User: What is the starting design, and how does it sit on its target?

The target is a HigA2-like helix-turn-helix domain-containing protein: MRFKHESLMKVKKILMTRVSYIINLQIRNGEKAVDLSTKYNINPTTISELKHQKLEKMSLDRLITCADKMGLEYSIGITNFNGYKTVDISLPKYDNDPVIRQIDMKRHQHKHDSSNKVTTRAV

The starting binder is a nanobody: QVQLVESGGGLVQPGGSLRLSCAASRSISSLYNVGWYRQAPGKERESVASHAITGNTVYADSVKGRFTISRDNAKNTVYLQMNSLKPEDTAVYYCTTFNVRTATYSWGQGTQVTVSS

Predicted starting complex, target first:
């Protein structure tokens, strides 16, 4: 099986950018990296590589596995052309990604509950 | 809506072993990720281990080589085998599952593990 290298690197970069965004969004919202590791069943070393976009350390296979474990929606197309295969990826726009929306909804509810509670649970 | 119930906690001497069980109200073969967290008094809850439906496992560095998470689908139970226990392992242990599609945790009520001479 021979894939055109440029198309594989393009797909890796696109998927890494999305996965890294989702990881970093949750960390910015106060989640610990070790808890993301347990939540998604992704090794802590891999979480660190995703957080820092270590593209050179990631195979496409590992990135797809991570994306699936995180529940990402995407489509991958493979085209045979001139004795080799090219690969393409399609993802929802950031503001329409179901995973990102769920994180934003959950953070919004948590933020509201925290601000309502401080000294008096009633106030 | 999954109910999780932990059991198997107790008092054990340093170096001893315990096996925690987590029973689910529905088939564990439908749960993508099942994990264990723990919380010691006055500390934040921390990750211990995770077991994916695919069979893959993840462990916190502090428990690697000593703890083993497993599933027994026939018994509808998830286990945490804890060997070479240390006083630092003293905590309430919680079984949990996370649904990535709904971004929802389910938690058990916890079981106390105390490691003390």
């Amino acid at each position: 099986m021979r894939f055109k290298h440029e198309s594989l690197m393009k797909v890796k970069k696109i998927l890494m950018t999305r996965v890294s965004y989702i990881i970093n969004l949750q960390i910015r919202n106060g989640e610990k990296a070790v808890d993301l590791s347990t939540k998604y069943n992704i090794n802590p070393t891999t979480i660190s590589e995703l957080k820092h976009q270590k593209l050179e350390k990631m195979s496409l296979d590992r990135l797809i596995t991570c994306a699936d474990k995180m529940g990402l929606e995407y489509s991958i197309g493979i085209t045979n052309f001139n004795g080799y295969k090219t690969v393409d990826i399609s993802l929802p726009k950031y503001d329409n990604d179901p995973v990102i929306r769920q994180i934003d909804m959950k953070r919004h509810q948590h933020k509201h509950d925290s601000s309502n509670k401080v000294t008096t649970r009633a106030v | 809506q999954v109910q999780l119930v932990e059991s198997g906690g107790g008092l054990v001497q340093p170096g001893g072993s315990l096996r925690l069980s987590c029973a689910a109200s529905r088939s564990i073969s439908s749960l993508y990720n099942v994990g264990w967290y723990r919380q010691a008094p006055g500390k934040e809850r921390e990750s211990v281990a995770s077991h994916a439906i695919t069979g893959n496992t993840v462990y916190a560095d502090s428990v690697k080589g000593r703890f083993t998470i497993s599933r027994d689908n026939a018994k509808n139970t998830v286990y945490l085998q804890m060997n070479s226990l240390k006083p630092e392992d003293t905590a309430v242990y919680y079984c949990t599952t996370f649904n990535v599609r709904t971004a929802t945790y389910s938690w058990g009520q916890g079981t106390q593990v105390t490691v003390s001479s």

Model: All structures and outcomes here come from computation, not measurement. Numbering is sequential along each chain, not by antibody convention.

The nanobody gathers around a target helix carrying Thr38, Lys39 and Tyr40, and the following loop at Asn41. Its framework meets the helix, with Tyr37 against Thr38 and Ser47 hydrogen-bonding to Asp35 and Thr38, while its Glu44 forms a salt bridge with target Lys32. CDR2 lines Asn41, CDR1 reaches the Lys39 backbone, and CDR3 covers Lys39, Tyr40, Met70 and Gly71.

User: Taking the best design so far as the template and mutating only the binder, is Asn33→Thr + Val58→Leu predicted to help, or be a liability?

Model: Asn33 hydrogen-bonds to the target's Lys39 backbone, and Val58 rests against its Asn41 and Ile42. The pair is a predicted liability, leaving no reliable pose. Threonine may fall short of the backbone, or leucine may crowd the loop.

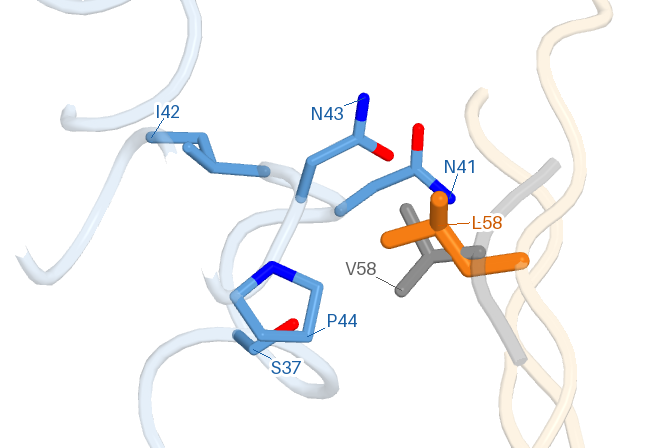
Val58→Leu near target Asn41 and Ile42, with the old side chain gray, the new orange and target residues blue. Here and below, any dashes link polar atoms that lie close in one sampled model; a bond that most other predictions lack is treated as absent in the text.

User: How does Val100→Ile affect the computed favourability of binding?

Model: Val100, in CDR3, lies against target Tyr40, Met70 and Gly71. Predicted favourability goes down, and the placement becomes uncertain. Isoleucine adds just one carbon, so room here may be limited.

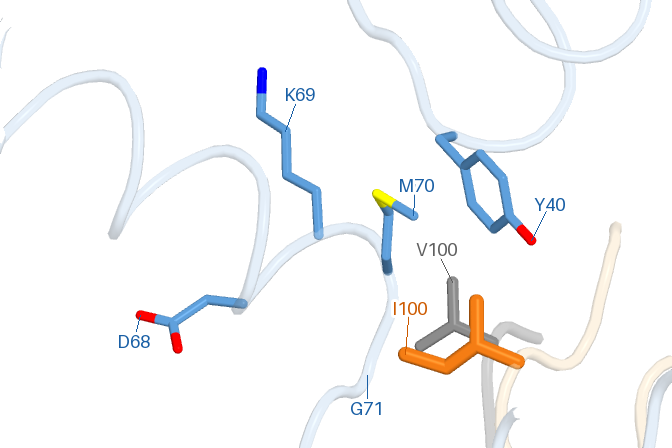
Val100→Ile near target Tyr40, Met70 and Gly71.

User: Is the Ala52→His + Thr57→Ala variant predicted to bind worse than the template?

Model: In CDR2, Ala52 contacts target Asn41, while Thr57 only grazes Asn41 and Asn43. No, the prediction is far better, and this becomes the template.

Both positions keep those contacts. Binder Asn33 gains a hydrogen bond to the target's Tyr40 backbone and contact with Asn41, and binder Phe98 picks up Tyr40 as Val100 loses it. The larger histidine may seat the loops better, but neither mutation can be credited alone.

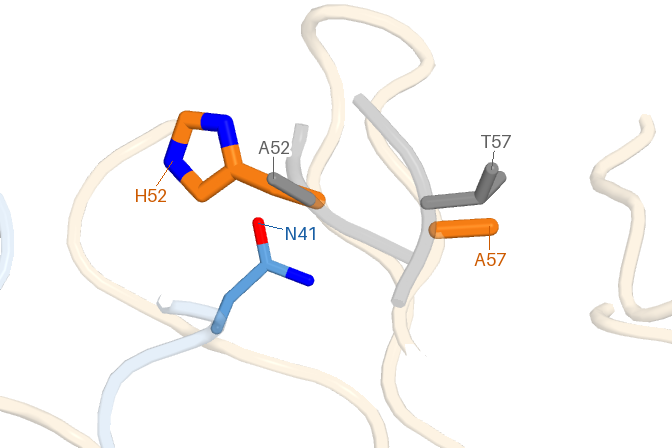
Ala52→His + Thr57→Ala with target Asn41.

User: Before I order Thr102→Arg, is it expected to hurt binding?

Model: Thr102, in CDR3, just brushes the target's Gln102. Yes, predicted binding suffers badly, with no dependable pose. So faint a contact doesn't explain the loss.

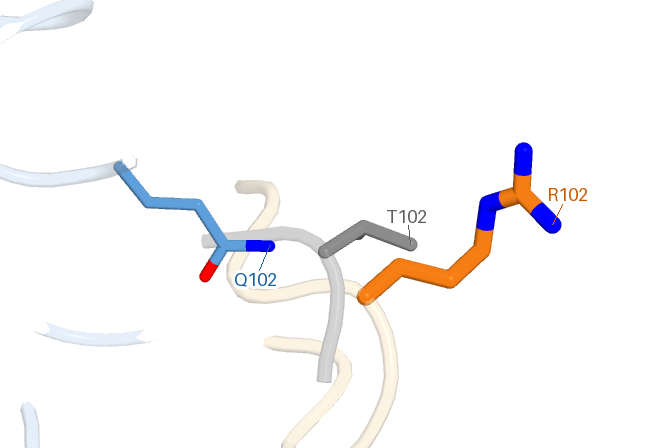
Thr102→Arg near target Gln102, overlaid on the template's pose.

User: In the model, does Ser50→Ala tighten or loosen the complex?

Model: Ser50, in CDR2, hydrogen-bonds to the target's Thr38 backbone and to Asn41. The modelled complex loosens greatly and has no settled arrangement. Alanine lacks only the hydroxyl, which suggests that this group ties the binder to the helix's end.

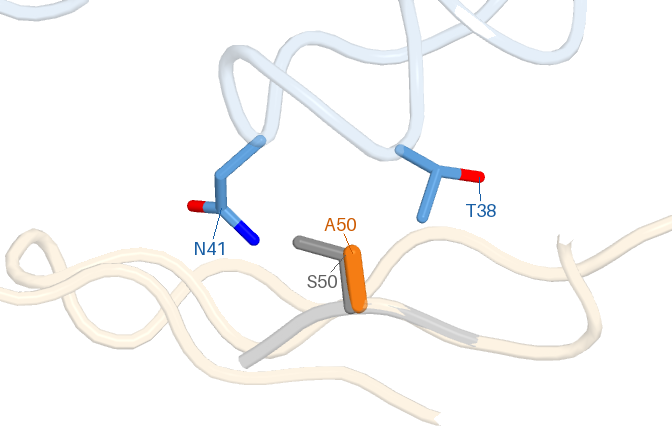
Ser50→Ala near target Thr38 and Asn41, overlaid on the template's pose.

User: Should Asn56→His improve predicted binding, or is it a liability?

Model: Asn56, in CDR2, hydrogen-bonds with both the backbone and side chain of target Asn41. The mutation is a severe predicted liability, with no trustworthy pose. Histidine can hydrogen-bond too, but its ring probably cannot reproduce the amide's geometry.

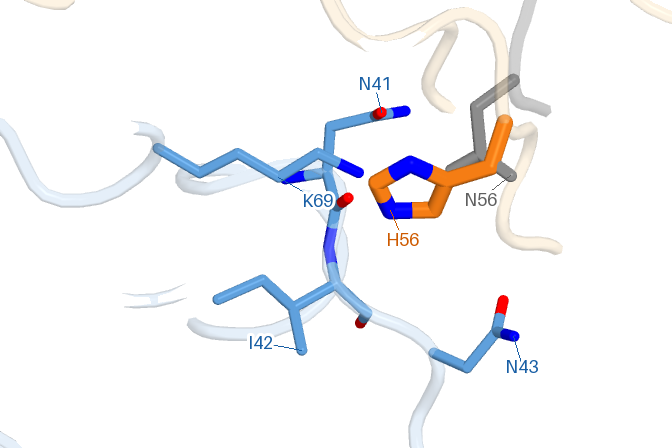
Asn56→His near target Asn41 and Asn43, overlaid on the template's pose.

User: What happens to computed favourability with Asn56→Leu + Val100→Asp?

Model: Asn56 bonds to target Asn41, and Val100 now rests on target Gly71. Predicted favourability falls sharply, and the pose is unresolved. Leucine's side chain cannot hydrogen-bond, and aspartate puts charge where a nonpolar group sat; either could be responsible.

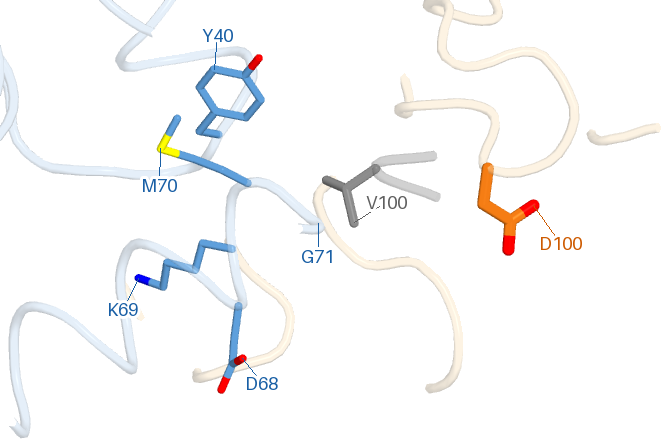
Val100→Asp near target Met70 and Gly71, overlaid on the template's pose.

User: Is Asn33→Leu a weaker predicted binder than the template?

Model: Asn33, in CDR1, bonds to the target's Lys39 and Tyr40 backbone and touches Asn41. Yes, it is predicted to be much weaker, with no clear placement. Leucine is similar in size but nonpolar, so it probably leaves those backbone groups without a partner.

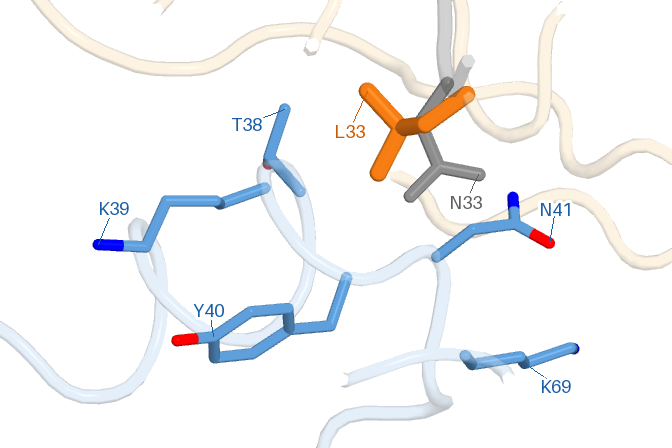
Asn33→Leu near target Lys39, Tyr40 and Asn41, overlaid on the template's pose.

User: If I order His51→Lys + Phe98→Asp, should I expect binding to suffer?

Model: His51, in CDR2, skims target Asn41; Phe98, in CDR3, lies against target Lys39 and Tyr40. Yes, predicted binding suffers heavily, and no convincing pose emerges. Aspartate might seem a partner for Lys39, but it sacrifices a broad nonpolar face. The new lysine could also contribute.

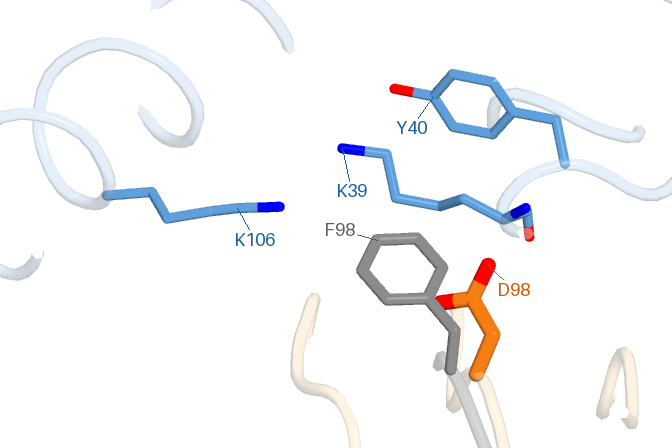
Phe98→Asp near target Lys39 and Tyr40, overlaid on the template's pose.

User: Does Arg101→Ala + Tyr105→Gln tighten or loosen the modelled complex?

Model: In CDR3, Arg101's backbone bonds to target Gln102, and Tyr105 leans on target Lys39. The modelled complex is much looser, its arrangement uncertain. Alanine retains the backbone, so the missing aromatic ring is a plausible cause, though arginine might also support the loop.

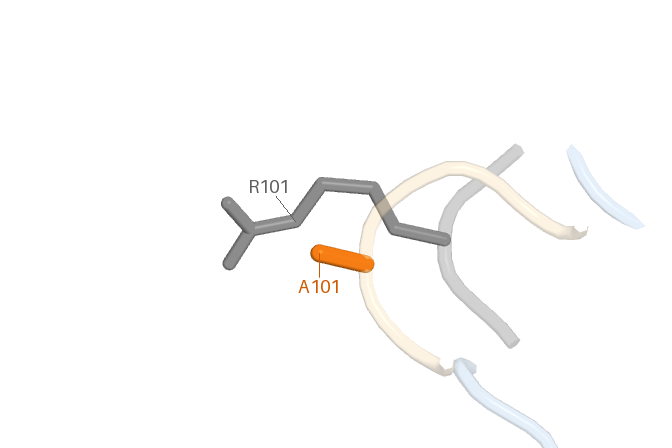
Arg101→Ala overlaid on the template's pose, with no target residue close enough to draw.

User: Is Phe98→Pro a predicted improvement or a liability?

Model: Phe98 covers target Lys39 and Tyr40. Proline is a major predicted liability, yielding no firm pose. Like aspartate, it removes the aromatic surface, and it may also distort CDR3.

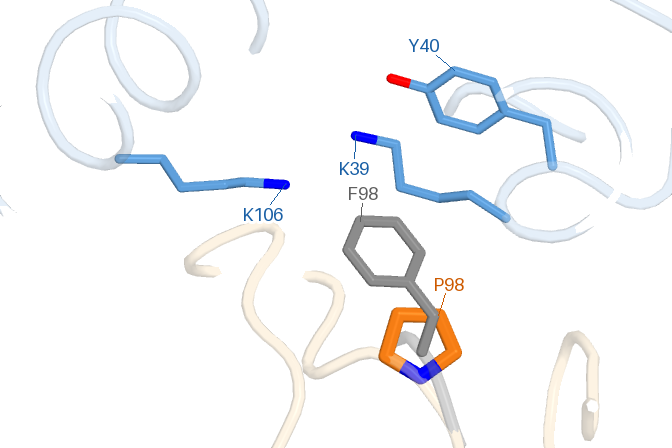
Phe98→Pro near target Lys39 and Tyr40, overlaid on the template's pose.

User: How does computed favourability respond to Ala57→Phe + Thr102→Glu?

Model: Both are peripheral: Ala57 grazes target Asn41 and Asn43, and Thr102 grazes target Gln102. Predicted favourability drops steeply. The binder adopts a different pose, where neither new residue keeps a steady target contact. Added bulk or charge may disfavour the earlier arrangement, but the contacts don't say which.

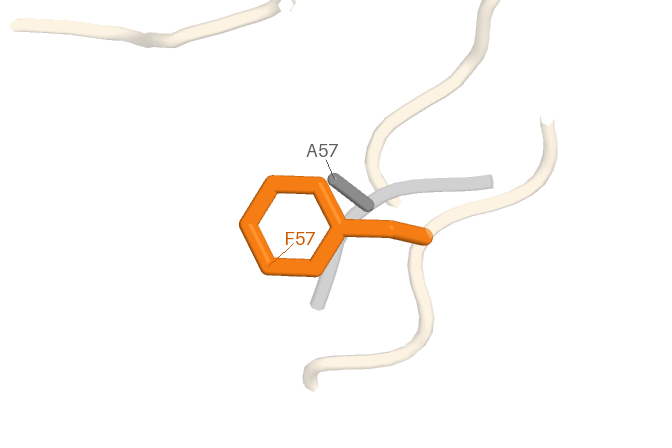
Ala57→Phe with the old binder overlaid on the new pose and no target residue close enough to draw.

User: Is Asn56→Ile + Tyr105→Arg predicted to bind worse than the template?

Model: Asn56 bonds to target Asn41, and Tyr105 flanks target Lys39. Yes, the prediction is far worse, without a credible pose. Isoleucine forfeits the amide's hydrogen bonds, and arginine may repel the lysine.

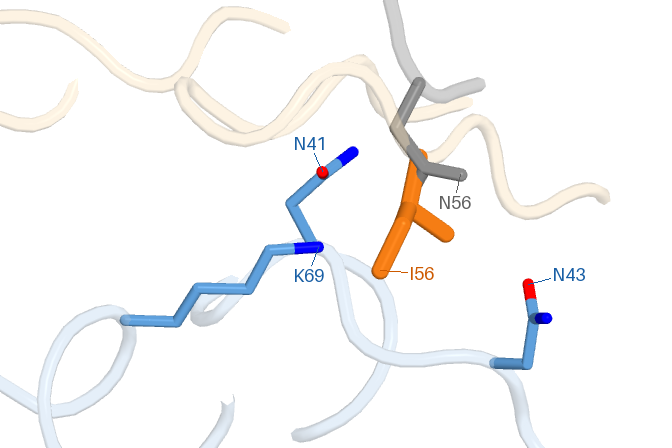
Asn56→Ile near target Asn41 and Asn43, overlaid on the template's pose.

User: Before ordering Asn56→Ile + Thr102→Asn, should I expect it to hurt binding?

Model: Asn56 holds target Asn41, while Thr102 hardly reaches target Gln102. Yes, predicted binding suffers greatly, and the placement is unclear. Losing the amide at 56 is a likely cause, but every variant altering binder Thr102 also fares poorly, so the blame stays open.

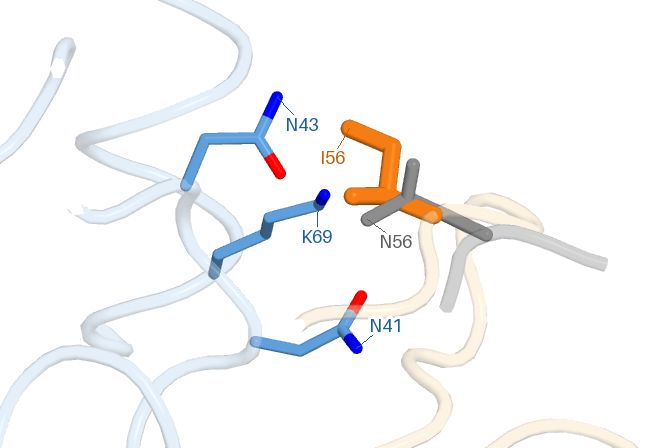
Asn56→Ile beside target Asn41, Asn43 and Lys69, overlaid on the template's pose.

User: In the model, does Tyr32→Lys tighten or loosen the complex?

Model: The binder's Tyr32, in CDR1, has no steady target contact. The modelled complex tightens, and this variant becomes the template.

The lysine makes no steady contact either. However, binder Asn33 trades its bond to the target's Tyr40 backbone for one to the Thr38 backbone, His52 reaches target Lys69, and Val100 regains target Tyr40. Binder Arg101 loses its bond to Gln102. The benefit seems indirect, perhaps through repositioning of the loops.

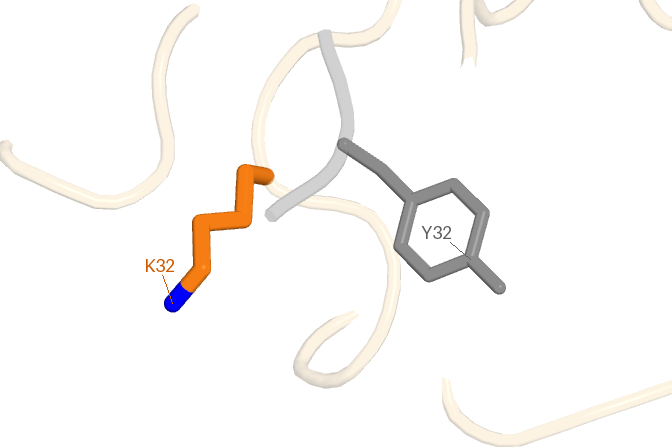
Tyr32→Lys, with no target residue close enough to draw.

User: Is Ala103→Ser predicted to help, or be a liability?

Model: Ala103, in CDR3, sits against target Gln102. Neither; predicted binding is about the same, so the template stays. Serine keeps that contact, and its hydroxyl apparently adds little.

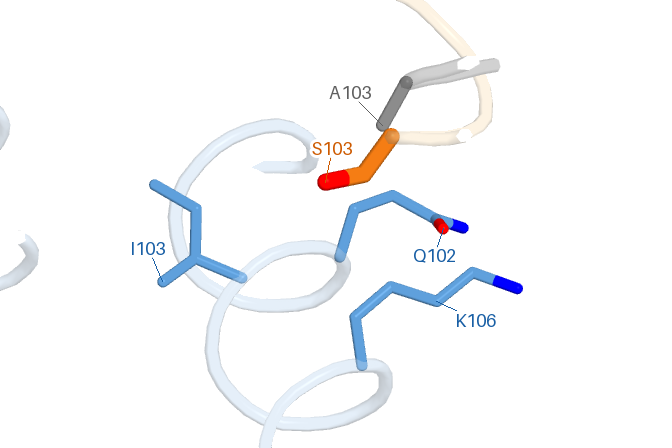
Ala103→Ser near target Gln102, Ile103 and Lys106.

User: How is computed favourability affected by Asn33→Asp + Phe98→Leu?

Model: Asn33 bonds to the target's Thr38 and Lys39 backbone, and Phe98 contacts its Lys39 and Tyr40. Predicted favourability declines sharply, leaving the pose undetermined. Aspartate cannot donate hydrogen bonds to backbone carbonyls, and leucine lacks the flat ring; either loss may matter.

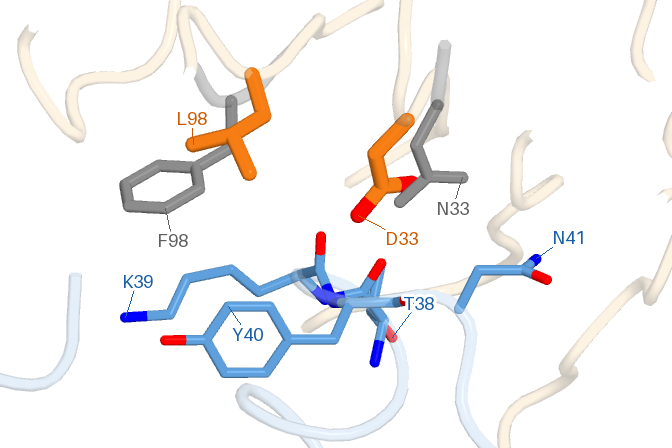
Asn33→Asp + Phe98→Leu near target Thr38 through Asn41, overlaid on the template's pose.

User: Which design comes out best, and what does this target want?

Model: The best carries Tyr32→Lys + Ala52→His + Thr57→Ala. Its predicted binding is far better than the start's, though confidence in the interface is only moderate.

Its sequence is: QVQLVESGGGLVQPGGSLRLSCAASRSISSLKNVGWYRQAPGKERESVASHHITGNAVYADSVKGRFTISRDNAKNTVYLQMNSLKPEDTAVYYCTTFNVRTATYSWGQGTQVTVSS

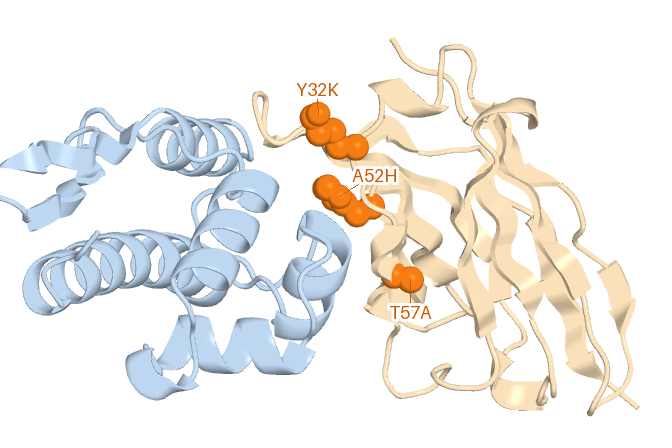
The whole final complex, target pale blue and binder pale orange, with side chains changed from the start as orange spheres.

The predictions favour compact hydrogen-bonding side chains facing target Thr38 through Asn41: the binder's Asn33 amide, Ser50 hydroxyl and Asn56 amide. Beside these, they favour aromatic Phe98 against target Lys39 and Tyr40, and small, nonpolar Val100 by Met70 and Gly71. Tyr105 also looks worth keeping, though it never changes alone. The framework contacts from Tyr37, Glu44 and Ser47 persist but are untested.

Around that core, the predictions favour binder His52 together with Ala57, plus lysine at 32, and accept alanine or serine at 103. They argue against removing the core's hydrogen-bonding groups, replacing its rings, enlarging Val100, or treating binder Thr102 as free to change just because its contact is faint.